The target is a DUF177 domain-containing protein from Pseudomonadota, and the sequence used here may represent only one of its domains.

Target sequence: MQKKFSYPLTVADLPQAEQHYRLRAEEADCRYLAEVLQLPAVNRLEADLRLKNNHAEGILDVSGHVFAGIKLESVISLELFDQNYDFDFSLRFDTRATYASQREEAEDWTADLPDVVVGGKIDLADIVIEQIALRLDDYPRRPGEVFVFESEFDDGTEDKHNPFDVLAKLKK

The binder is a miniprotein of 78 residues, built around three helices.

Starting binder sequence: QSEAEEILEAVKDYLADLLEEREEAEEDEEEEEYMSQRYARLAKRIIREVRKETGDEEVLREVFDYVYDFMEALEASQ

Modelled complex:
């Protein structure tokens, strides 16, 4: 039976004073991370998170710093290479809402609405995994590697990847 | 327009793939609940990504509605 890398917290148990959590993946955790993120390997993961739960406003602020050493497979050469990810993130949760109530009460549907706490719980490891997943390049390559493609024939073509890739990648 | 239709189609396809992954991973109730929570948060981030691709309010509105339909369905299944 595989051991999940997890850190569940019950939001109602969080004090209003800022809380600090440190996550560090051990060897077995790194194997789990590689499987979940569909990566050749995860070499290292450390995260420092700070949680501030404002009970009166029903807002949980989660901020963190993540360092991850990740092994990728180049789409150009098919060779494995390592890349470090070192970033900060910030999230807000509405601890009183459901998705239905948030949608109904939103005055500005274009606003960046807080996330919803489902079932009164959050998982800090899951949050970190999602933050890494959002930053992974779907088409990894080393600096200087190029993909030769005949249709790159025109009109001020840019090398920039299209953020749209996140939305279309699973269709293929 | 055809660009708007392409964006919406991509969103629907991505969310359908997430549902398929969730169904394949259903081994017990805890795993199903975990995957639903994860996919709801991923789906919500689609709105941010589409906002980077277009300023078309009709497209953004349709994406918003579809994503919230998806998230509400996942939440209700728990």
């Amino acid at each position: 039976m595989q051991k999940k890398f997890s850190y569940p917290l019950t939001v109602a148990d969080l004090p209003q004073a800022e809380q600090h959590y440190r996550l560090r993946a051990e060897e077995a955790d790194c194997r789990y991370l590689a499987e979940v993120l569909q990566l050749p390997a995860v070499n290292r993961l450390e995260a420092d998170l700070r949680l501030k739960n404002n009970h009166a406003e029903g807002i949980l602020d989660v901020s963190g710093h993540v360092f991850a050493g990740i092994k990728l497979e180049s789409v150009i050469s098919l060779e494995l290479f390592d890349q470090n990810y070192d970033f900060d993130f910030s999230l807000r949760f509405d601890t009183r809402a459901t998705y239905a109530s948030q949608r109904e009460e939103a005055e500005d549907w274009t606003a960046d609405l807080p996330d919803v706490v489902v079932g009164g719980k959050i998982d800090l490891a899951d949050i970190v995994i999602e933050q890494i997943a959002l930053r992974l390049d779907d088409y990894p390559r080393r600096p200087g590697e190029v993909f030769v493609f005949e249709s790159e024939f025109d009109d001020g073509t840019e090398d920039k990847h299209n953020p749209f890739d996140v939305l279309a990648k699973l269709k293929k | 327009q055809s660009e708007a239709e392409e964006i919406l189609e991509a969103v629907k396809d991505y969310l359908a793939d997430l549902l398929e992954e969730r169904e394949e991973a259903e081994e017990d109730e805890e795993e199903e609940e975990y995957m639903s929570q994860r996919y709801a948060r991923l789906a919500k981030r689609i709105i941010r990504e589409v906002r980077k691709e277009t300023g078309d309010e009709e497209v953004l509105r349709e994406v918003f509605d579809y994503v919230y339909d998806f998230m509400e369905a996942l939440e209700a299944s728990q």

The site spans helices and loops of the target. At the start, the binder's first helix lies against the target's nonpolar Phe164, Leu167 and Leu170. Its second faces the acidic Asp112, Asp115, Asp126 and Glu130, and its third covers Tyr99, Arg103 and Trp109. All structures and effects described here are computational predictions, judged at the interface rather than measured. Each variant swaps binder residues in the running best, initially the starting design.

## Variant 1: Arg51Lys

For Arg51Lys, the predicted effect on binding is neutral. Lysine keeps arginine's hydrogen bond to the backbone of the target's Thr110 but no longer packs against that residue, so the packing appears dispensable. The starting design remains the running best.

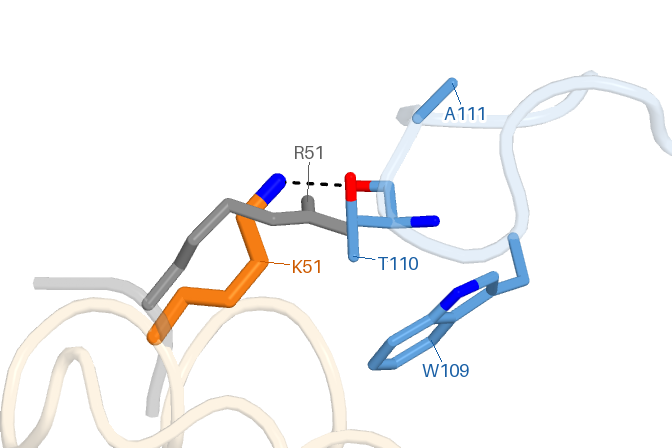
Arg51Lys beside the target's Trp109, Thr110 and Ala111, with the old side chain gray, the new one orange and target residues blue. Only one of the repeated predictions is pictured each time, with dashes for its possible hydrogen bonds; the description keeps to bonds found in a majority of the models.

## Variant 2: Gln37Met, Arg41Leu, Arg61Phe

Together, Gln37Met, Arg41Leu and Arg61Phe seem to hurt predicted binding badly, and the binder cannot be placed reliably. Previously, Gln37 hydrogen-bonded to the target's Val118 backbone, Arg41 paired with its Asp126 and Glu130, and Arg61 rested on its Trp109. Nonpolar replacements cannot supply those polar bonds, a plausible cause, though no swap is isolated.

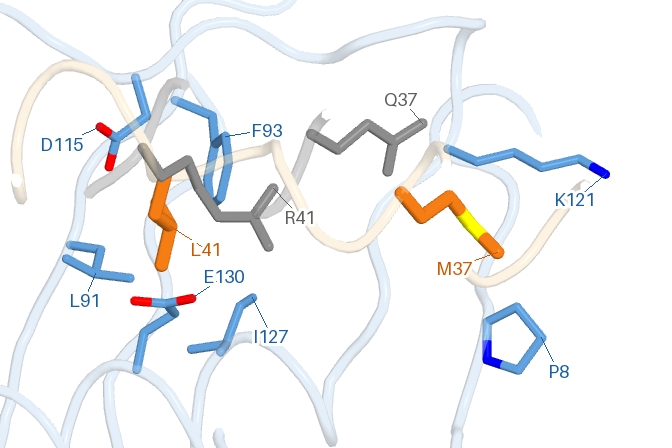
Arg41Leu and Gln37Met, with target residues including Phe93, Asp115, Lys121 and Glu130.

## Variant 3: Tyr14Phe, Arg48Lys

With Tyr14Phe and Arg48Lys, the binder is expected to hold the target about as firmly. The ring at 14 keeps the target's Leu167 and trades Leu170 for Phe164 and Ala168, while Lys48 retains the salt bridge to its Asp112. Both swaps preserve the essential chemistry, and neither is carried forward.

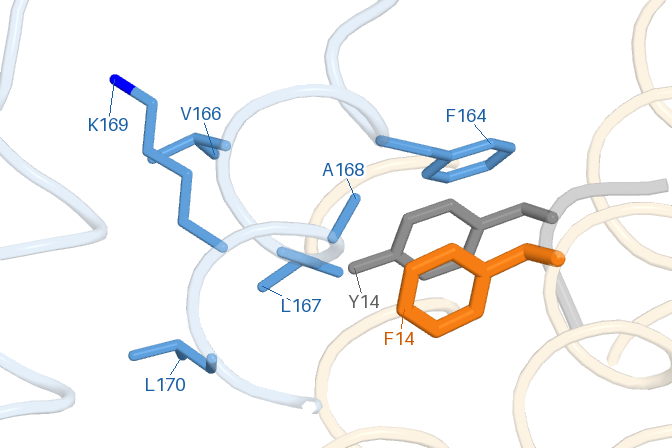
Tyr14Phe among the target's Phe164, Leu167, Ala168 and Leu170.

## Variant 4: Glu53Asn, Leu60Val, Asp65Arg

In the variant combining Glu53Asn, Leu60Val and Asp65Arg, predicted binding is far weaker, with no trustworthy arrangement of the complex. Glu53 and Leu60 had touched the target's Pro163 and Trp109 respectively, and Asp65 had formed a salt bridge with its Arg103. Setting arginine opposite arginine may cause repulsion, although the shortened side chains could also contribute.

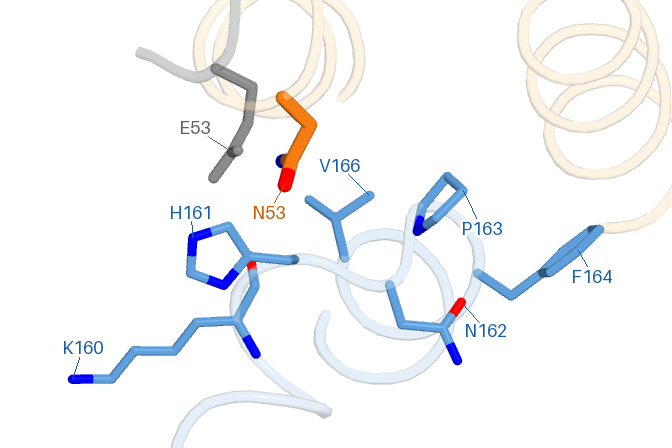
Glu53Asn near the target's His161, Pro163 and Phe164.

## Variant 5: Tyr34Arg

The modeled complex suggests that Tyr34Arg tightens binding. Tyrosine packed against and hydrogen-bonded to the target's Asp126. Arginine forms salt bridges with both Asp123 and Asp126, touches Ser6 and hydrogen-bonds to the Phe5 backbone. Nearby, the binder's Glu27 and Glu31 engage the target's Lys4, and the binder's Arg38 pairs with Asp126.

A long, positive hydrogen-bond donor appears well matched to this acidic patch. The variant becomes the running best.

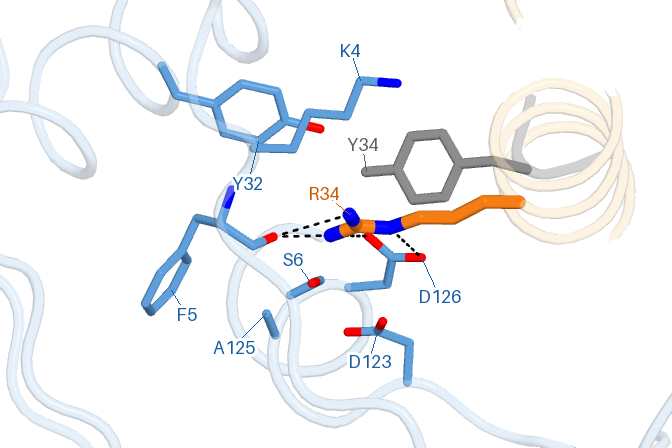
Tyr34Arg with the target's Phe5, Ser6, Asp123 and Asp126.

## Variant 6: Arg38His, Glu49Trp

For Arg38His with Glu49Trp, predicted binding moves downward. His38 gives up the salt bridge to the target's Asp126 and instead hydrogen-bonds to its Glu130 and Lys172 backbone. Trp49 reaches the target's Pro163 and Val166, where glutamate had no stable partner, while the binder's Phe64 leaves the target's Arg103. The new contacts may not repay the lost charge pair, but either swap could be responsible.

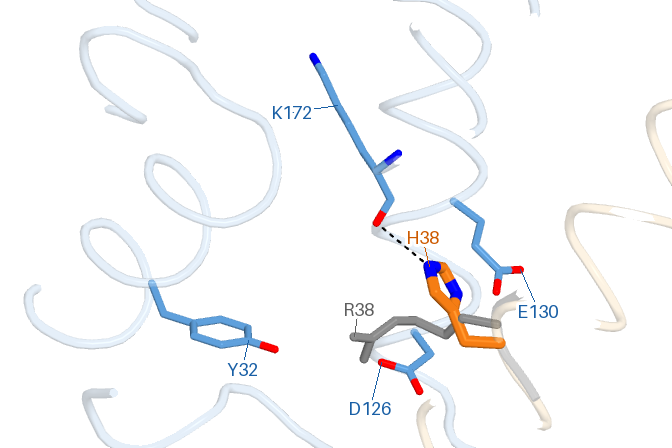
Arg38His near the target's Tyr32, Asp126, Glu130 and Lys172.

## Variant 7: Arg51Tyr

The Arg51Tyr swap seems to make little difference to predicted binding. Arginine lay against the target's Thr110, which tyrosine only grazes. As with lysine earlier, close packing here appears unnecessary. The running best keeps arginine.

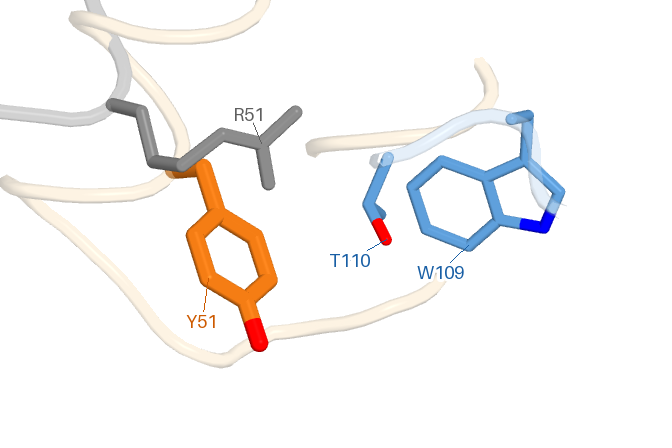
Arg51Tyr beside the target's Trp109 and Thr110.

## Variant 8: Leu18Lys, Glu72Trp

With Leu18Lys and Glu72Trp, the modeled binder holds the target much less firmly. Position 18 has no lasting target contact before or after. Trp72 keeps the target's Ala100 but loses glutamate's contact with Tyr99 and salt bridge to Arg103. The binder's Phe64 and Asp65 also lose contacts with Arg103, and its Ile46 leaves the target's Leu167. The bulky ring may unsettle the interface, though Lys18 could instead disturb the binder's own fold.

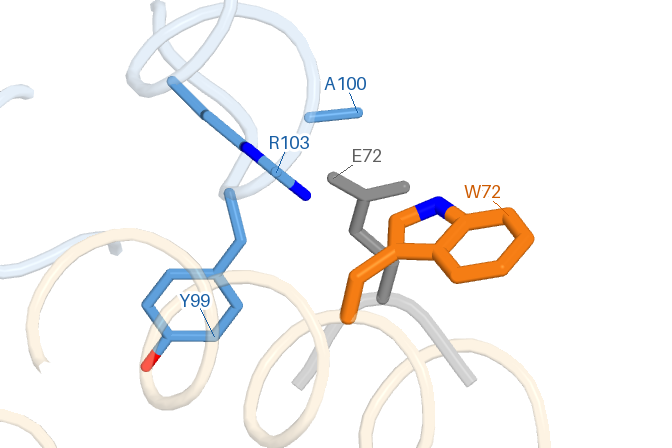
Glu72Trp with the target's Tyr99, Ala100 and Arg103.

## Variant 9: Arg41Tyr, Arg51Ser, Arg61Val

In the Arg41Tyr, Arg51Ser and Arg61Val variant, computed binding is much weaker, and the binder's position is uncertain. The original arginines paired with the target's Glu130 and leaned on its Thr110 and Trp109, respectively. Since position 51 has tolerated substitution, suspicion falls on 41 and 61, which also changed together in the second variant.

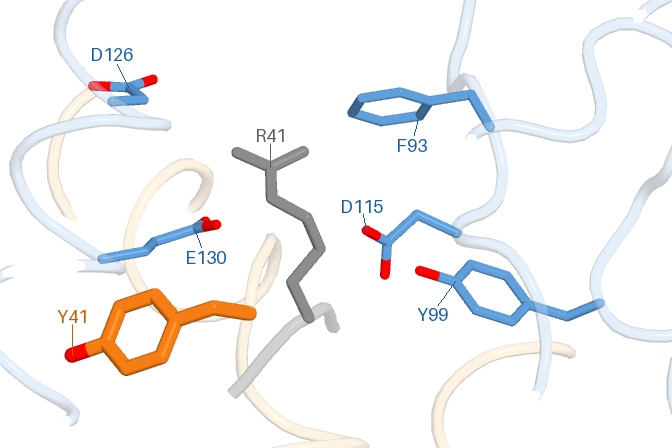
Arg41Tyr near the target's Phe93, Asp115, Asp126 and Glu130.

## Variant 10: Ala10Met

The model suggests that Ala10Met leaves binding essentially unchanged. Alanine has no persistent target contact in the running best, whereas methionine reaches the target's Phe164, as does the binder's Val11. The contacts do not explain why this extra nonpolar packing brings no gain, and the swap is not kept.

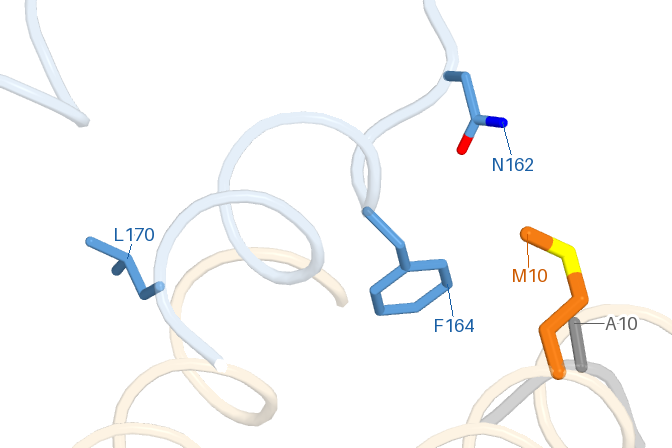
Ala10Met near the target's Asn162, Phe164 and Leu170.

## Variant 11: Arg38Ala, Lys44Val, Tyr68Arg

For Arg38Ala, Lys44Val and Tyr68Arg, predicted binding falls sharply, and no dependable complex emerges. Arg38 and Lys44 had paired with the target's Asp126 and Asp115, and Lys44 also bonded to its Leu113 backbone. Tyr68 had rested against the target's Tyr99 and Arg103 and hydrogen-bonded to Gln102. Removing positive charge from the acidic surface and adding it beside Arg103 could both be costly.

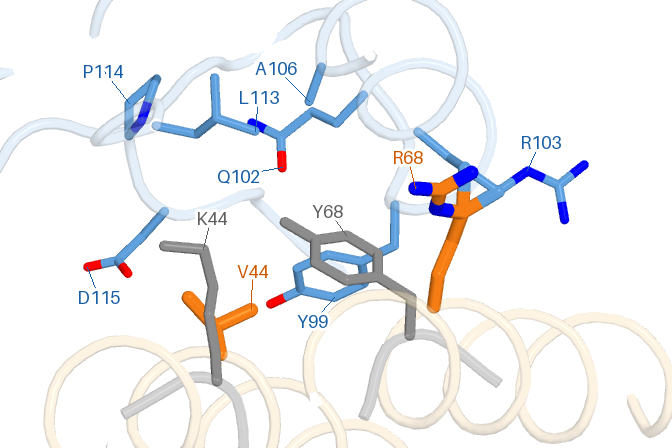
Tyr68Arg and Lys44Val with the target's Tyr99, Gln102, Arg103, Leu113 and Asp115.

## Variant 12: Ala10Gln, Glu27Lys, Tyr68Met

The combination of Ala10Gln, Glu27Lys and Tyr68Met seems to hurt predicted binding severely. Gln10 gains contact with the target's Phe164, but the charge reversal at 27 removes the salt bridge to its Lys4. Met68 still touches the target's Tyr99 and Arg103, yet loses the hydrogen bond to Gln102. Both variants replacing Tyr68 fare badly, suggesting a role for its ring and hydroxyl, although neither tests it alone.

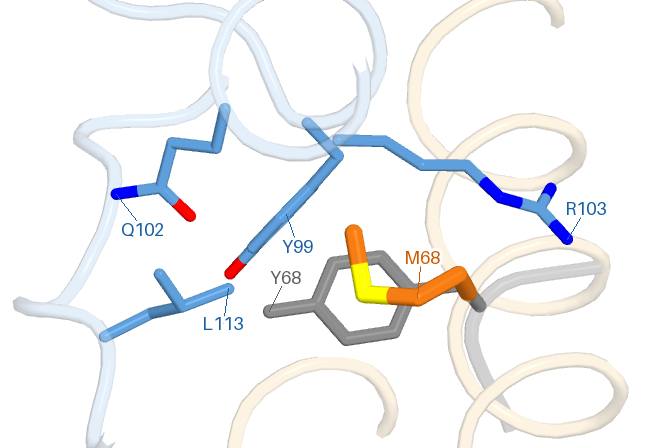
Tyr68Met with the target's Tyr99, Gln102, Arg103 and Leu113.

## Variant 13: Arg34Ile, Glu72Ile

With Arg34Ile and Glu72Ile, the binder is predicted to hold less firmly. Ile34 loses arginine's bonds to the target's Phe5, Asp123 and Asp126, and only brushes Lys4 and Asp126. Ile72 preserves packing with the target's Tyr99 and Ala100 but cannot pair with Arg103. Both swaps remove charge pairs, so this variant cannot separate their effects.

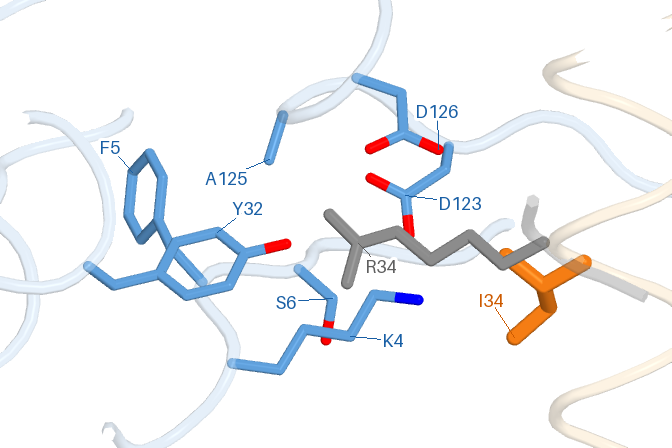
Arg34Ile near the target's Lys4, Phe5, Asp123 and Asp126.

## Variant 14: Gln37Asn, Arg45His

In the Gln37Asn and Arg45His variant, predicted binding is stronger. Asn37 still touches the target's Val118 but loses the backbone hydrogen bond. His45 retains arginine's contact with the target's Leu134 and adds packing and a hydrogen bond with Glu130. The binder's Arg41 gains the target's Phe93 and takes over the Asp115 salt bridge from the binder's Lys44.

The shorter side chains may let neighbors settle more favorably, though neither earns the credit alone. Both enter the running best.

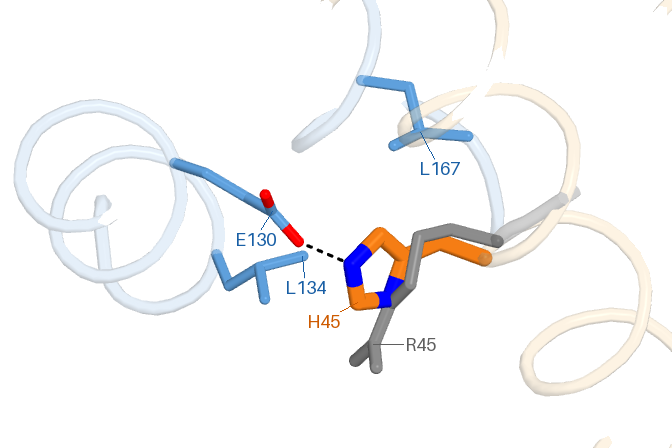
Arg45His with the target's Glu130, Leu134 and Leu167.

## Variant 15: Asp17Tyr, Arg51Lys, Glu57Leu

The modeled complex suggests that Asp17Tyr, Arg51Lys and Glu57Leu together tighten binding. Tyr17 lies against the target's Lys171, which aspartate scarcely reached. Lys51 keeps the backbone hydrogen bond to the target's Thr110 but loses those to Trp109 and Ala111. Leu57, like glutamate before it, only skims the target's Trp109, and now also Thr110.

An aromatic ring along lysine's hydrocarbon chain is a plausible source of the gain, but is not isolated. All three swaps are carried forward.

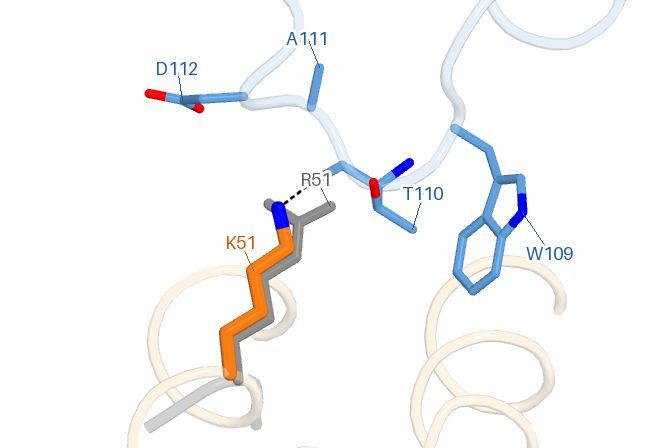
Arg51Lys beside the target's Trp109, Thr110, Ala111 and Asp112.

## Variant 16: Arg34Ile

For Arg34Ile alone, the predicted direction is downward. The salt bridges to the target's Asp123 and Asp126 vanish, along with hydrogen bonds to its Phe5 and Tyr32, leaving a faint contact with Asp123. The binder's Glu27 and Glu31 also release the target's Lys4. This single swap supports the inference that Arg34 organizes the surrounding polar network, and arginine stays.

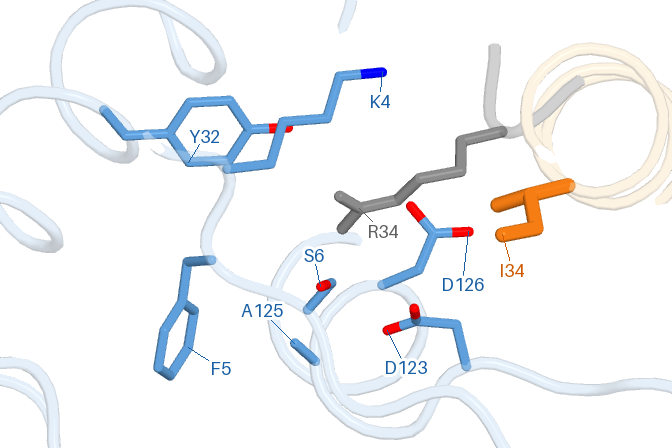
Arg34Ile with the target's Phe5, Tyr32, Asp123 and Asp126.

## Variant 17: Arg61Lys

The Arg61Lys swap seems to do nothing appreciable to predicted binding. Lysine rests on the target's Trp109 as arginine did, so either long, positive side chain appears to suit the indole ring. The running best is unchanged.

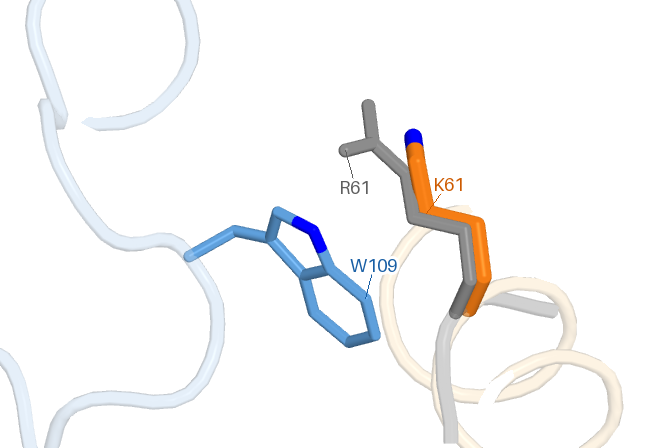
Arg61Lys beside the target's Trp109.

## Variant 18: Arg61Lys, Glu72Ile, Gln78Asn

With Arg61Lys, Glu72Ile and Gln78Asn, the modeled binder holds the target about as firmly. Lys61 stays on the target's Trp109, and position 78 remains at the fringe of its Val118. Ile72 keeps the target's Tyr99 and Ala100, while the Arg103 salt bridges from binder positions 72 and 65 disappear.

The charge at 72 thus appears dispensable, which points to Arg34Ile as the likelier cause of the thirteenth variant's decline. These swaps are not adopted.

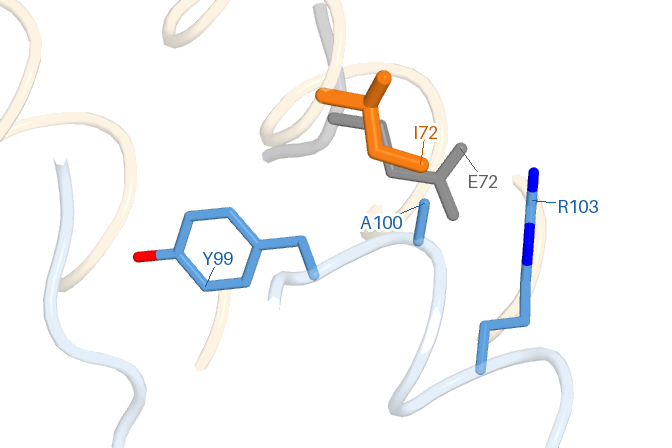
Glu72Ile with the target's Tyr99, Ala100 and Arg103.

## The resulting design

The best design overall is variant 15, which carries Asp17Tyr, Tyr34Arg, Gln37Asn, Arg45His, Arg51Lys and Glu57Leu. Its interface is modeled with confidence, and its predicted binding is far stronger than that of the starting design.

Final binder sequence: QSEAEEILEAVKDYLAYLLEEREEAEEDEEEEERMSNRYARLAKHIIREVKKETGDLEVLREVFDYVYDFMEALEASQ

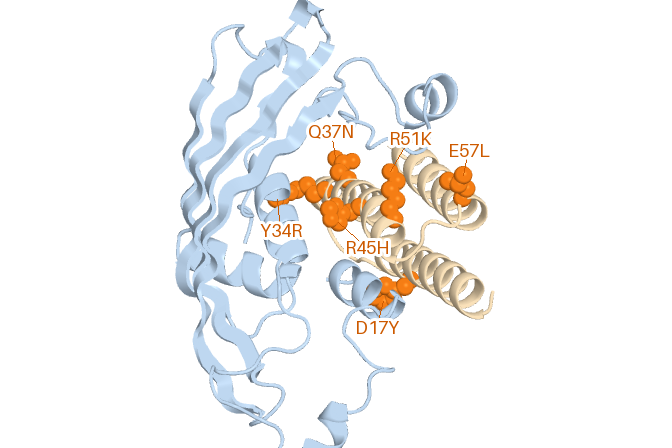
The whole final complex, with the target pale blue, the binder pale orange and side chains that differ from the start as orange spheres.

The predictions favor a positive second helix facing the target's acidic residues. The clearest preference is at binder position 34, where arginine bridges the target's Asp123 and Asp126 and outperforms both tyrosine and isoleucine. Arg38, Arg41, Lys44 and Arg48 extend the pairing across the target's Asp126, Glu130, Asp115 and Asp112, although they are changed only in combinations. Histidine at 45, against the target's Leu134, is favored together with asparagine at 37.

On the third helix, the models favor keeping Tyr68 against the target's Tyr99, Gln102 and Arg103, with Leu60, Phe64 and either arginine or lysine at 61 covering its Trp109. On the first, aromatic side chains at 14 and 17 suit the target's Leu167 and Lys171. Binder position 51 is permissive, position 72 accepts glutamate or isoleucine, and methionine at 10 brings no predicted gain.

Beyond preserving Arg34, the cautions rest on combined swaps. The predictions argue against stripping positive charge from binder positions 38, 41 and 44, placing it opposite the target's Arg103 or Lys4, and crowding position 72 with tryptophan.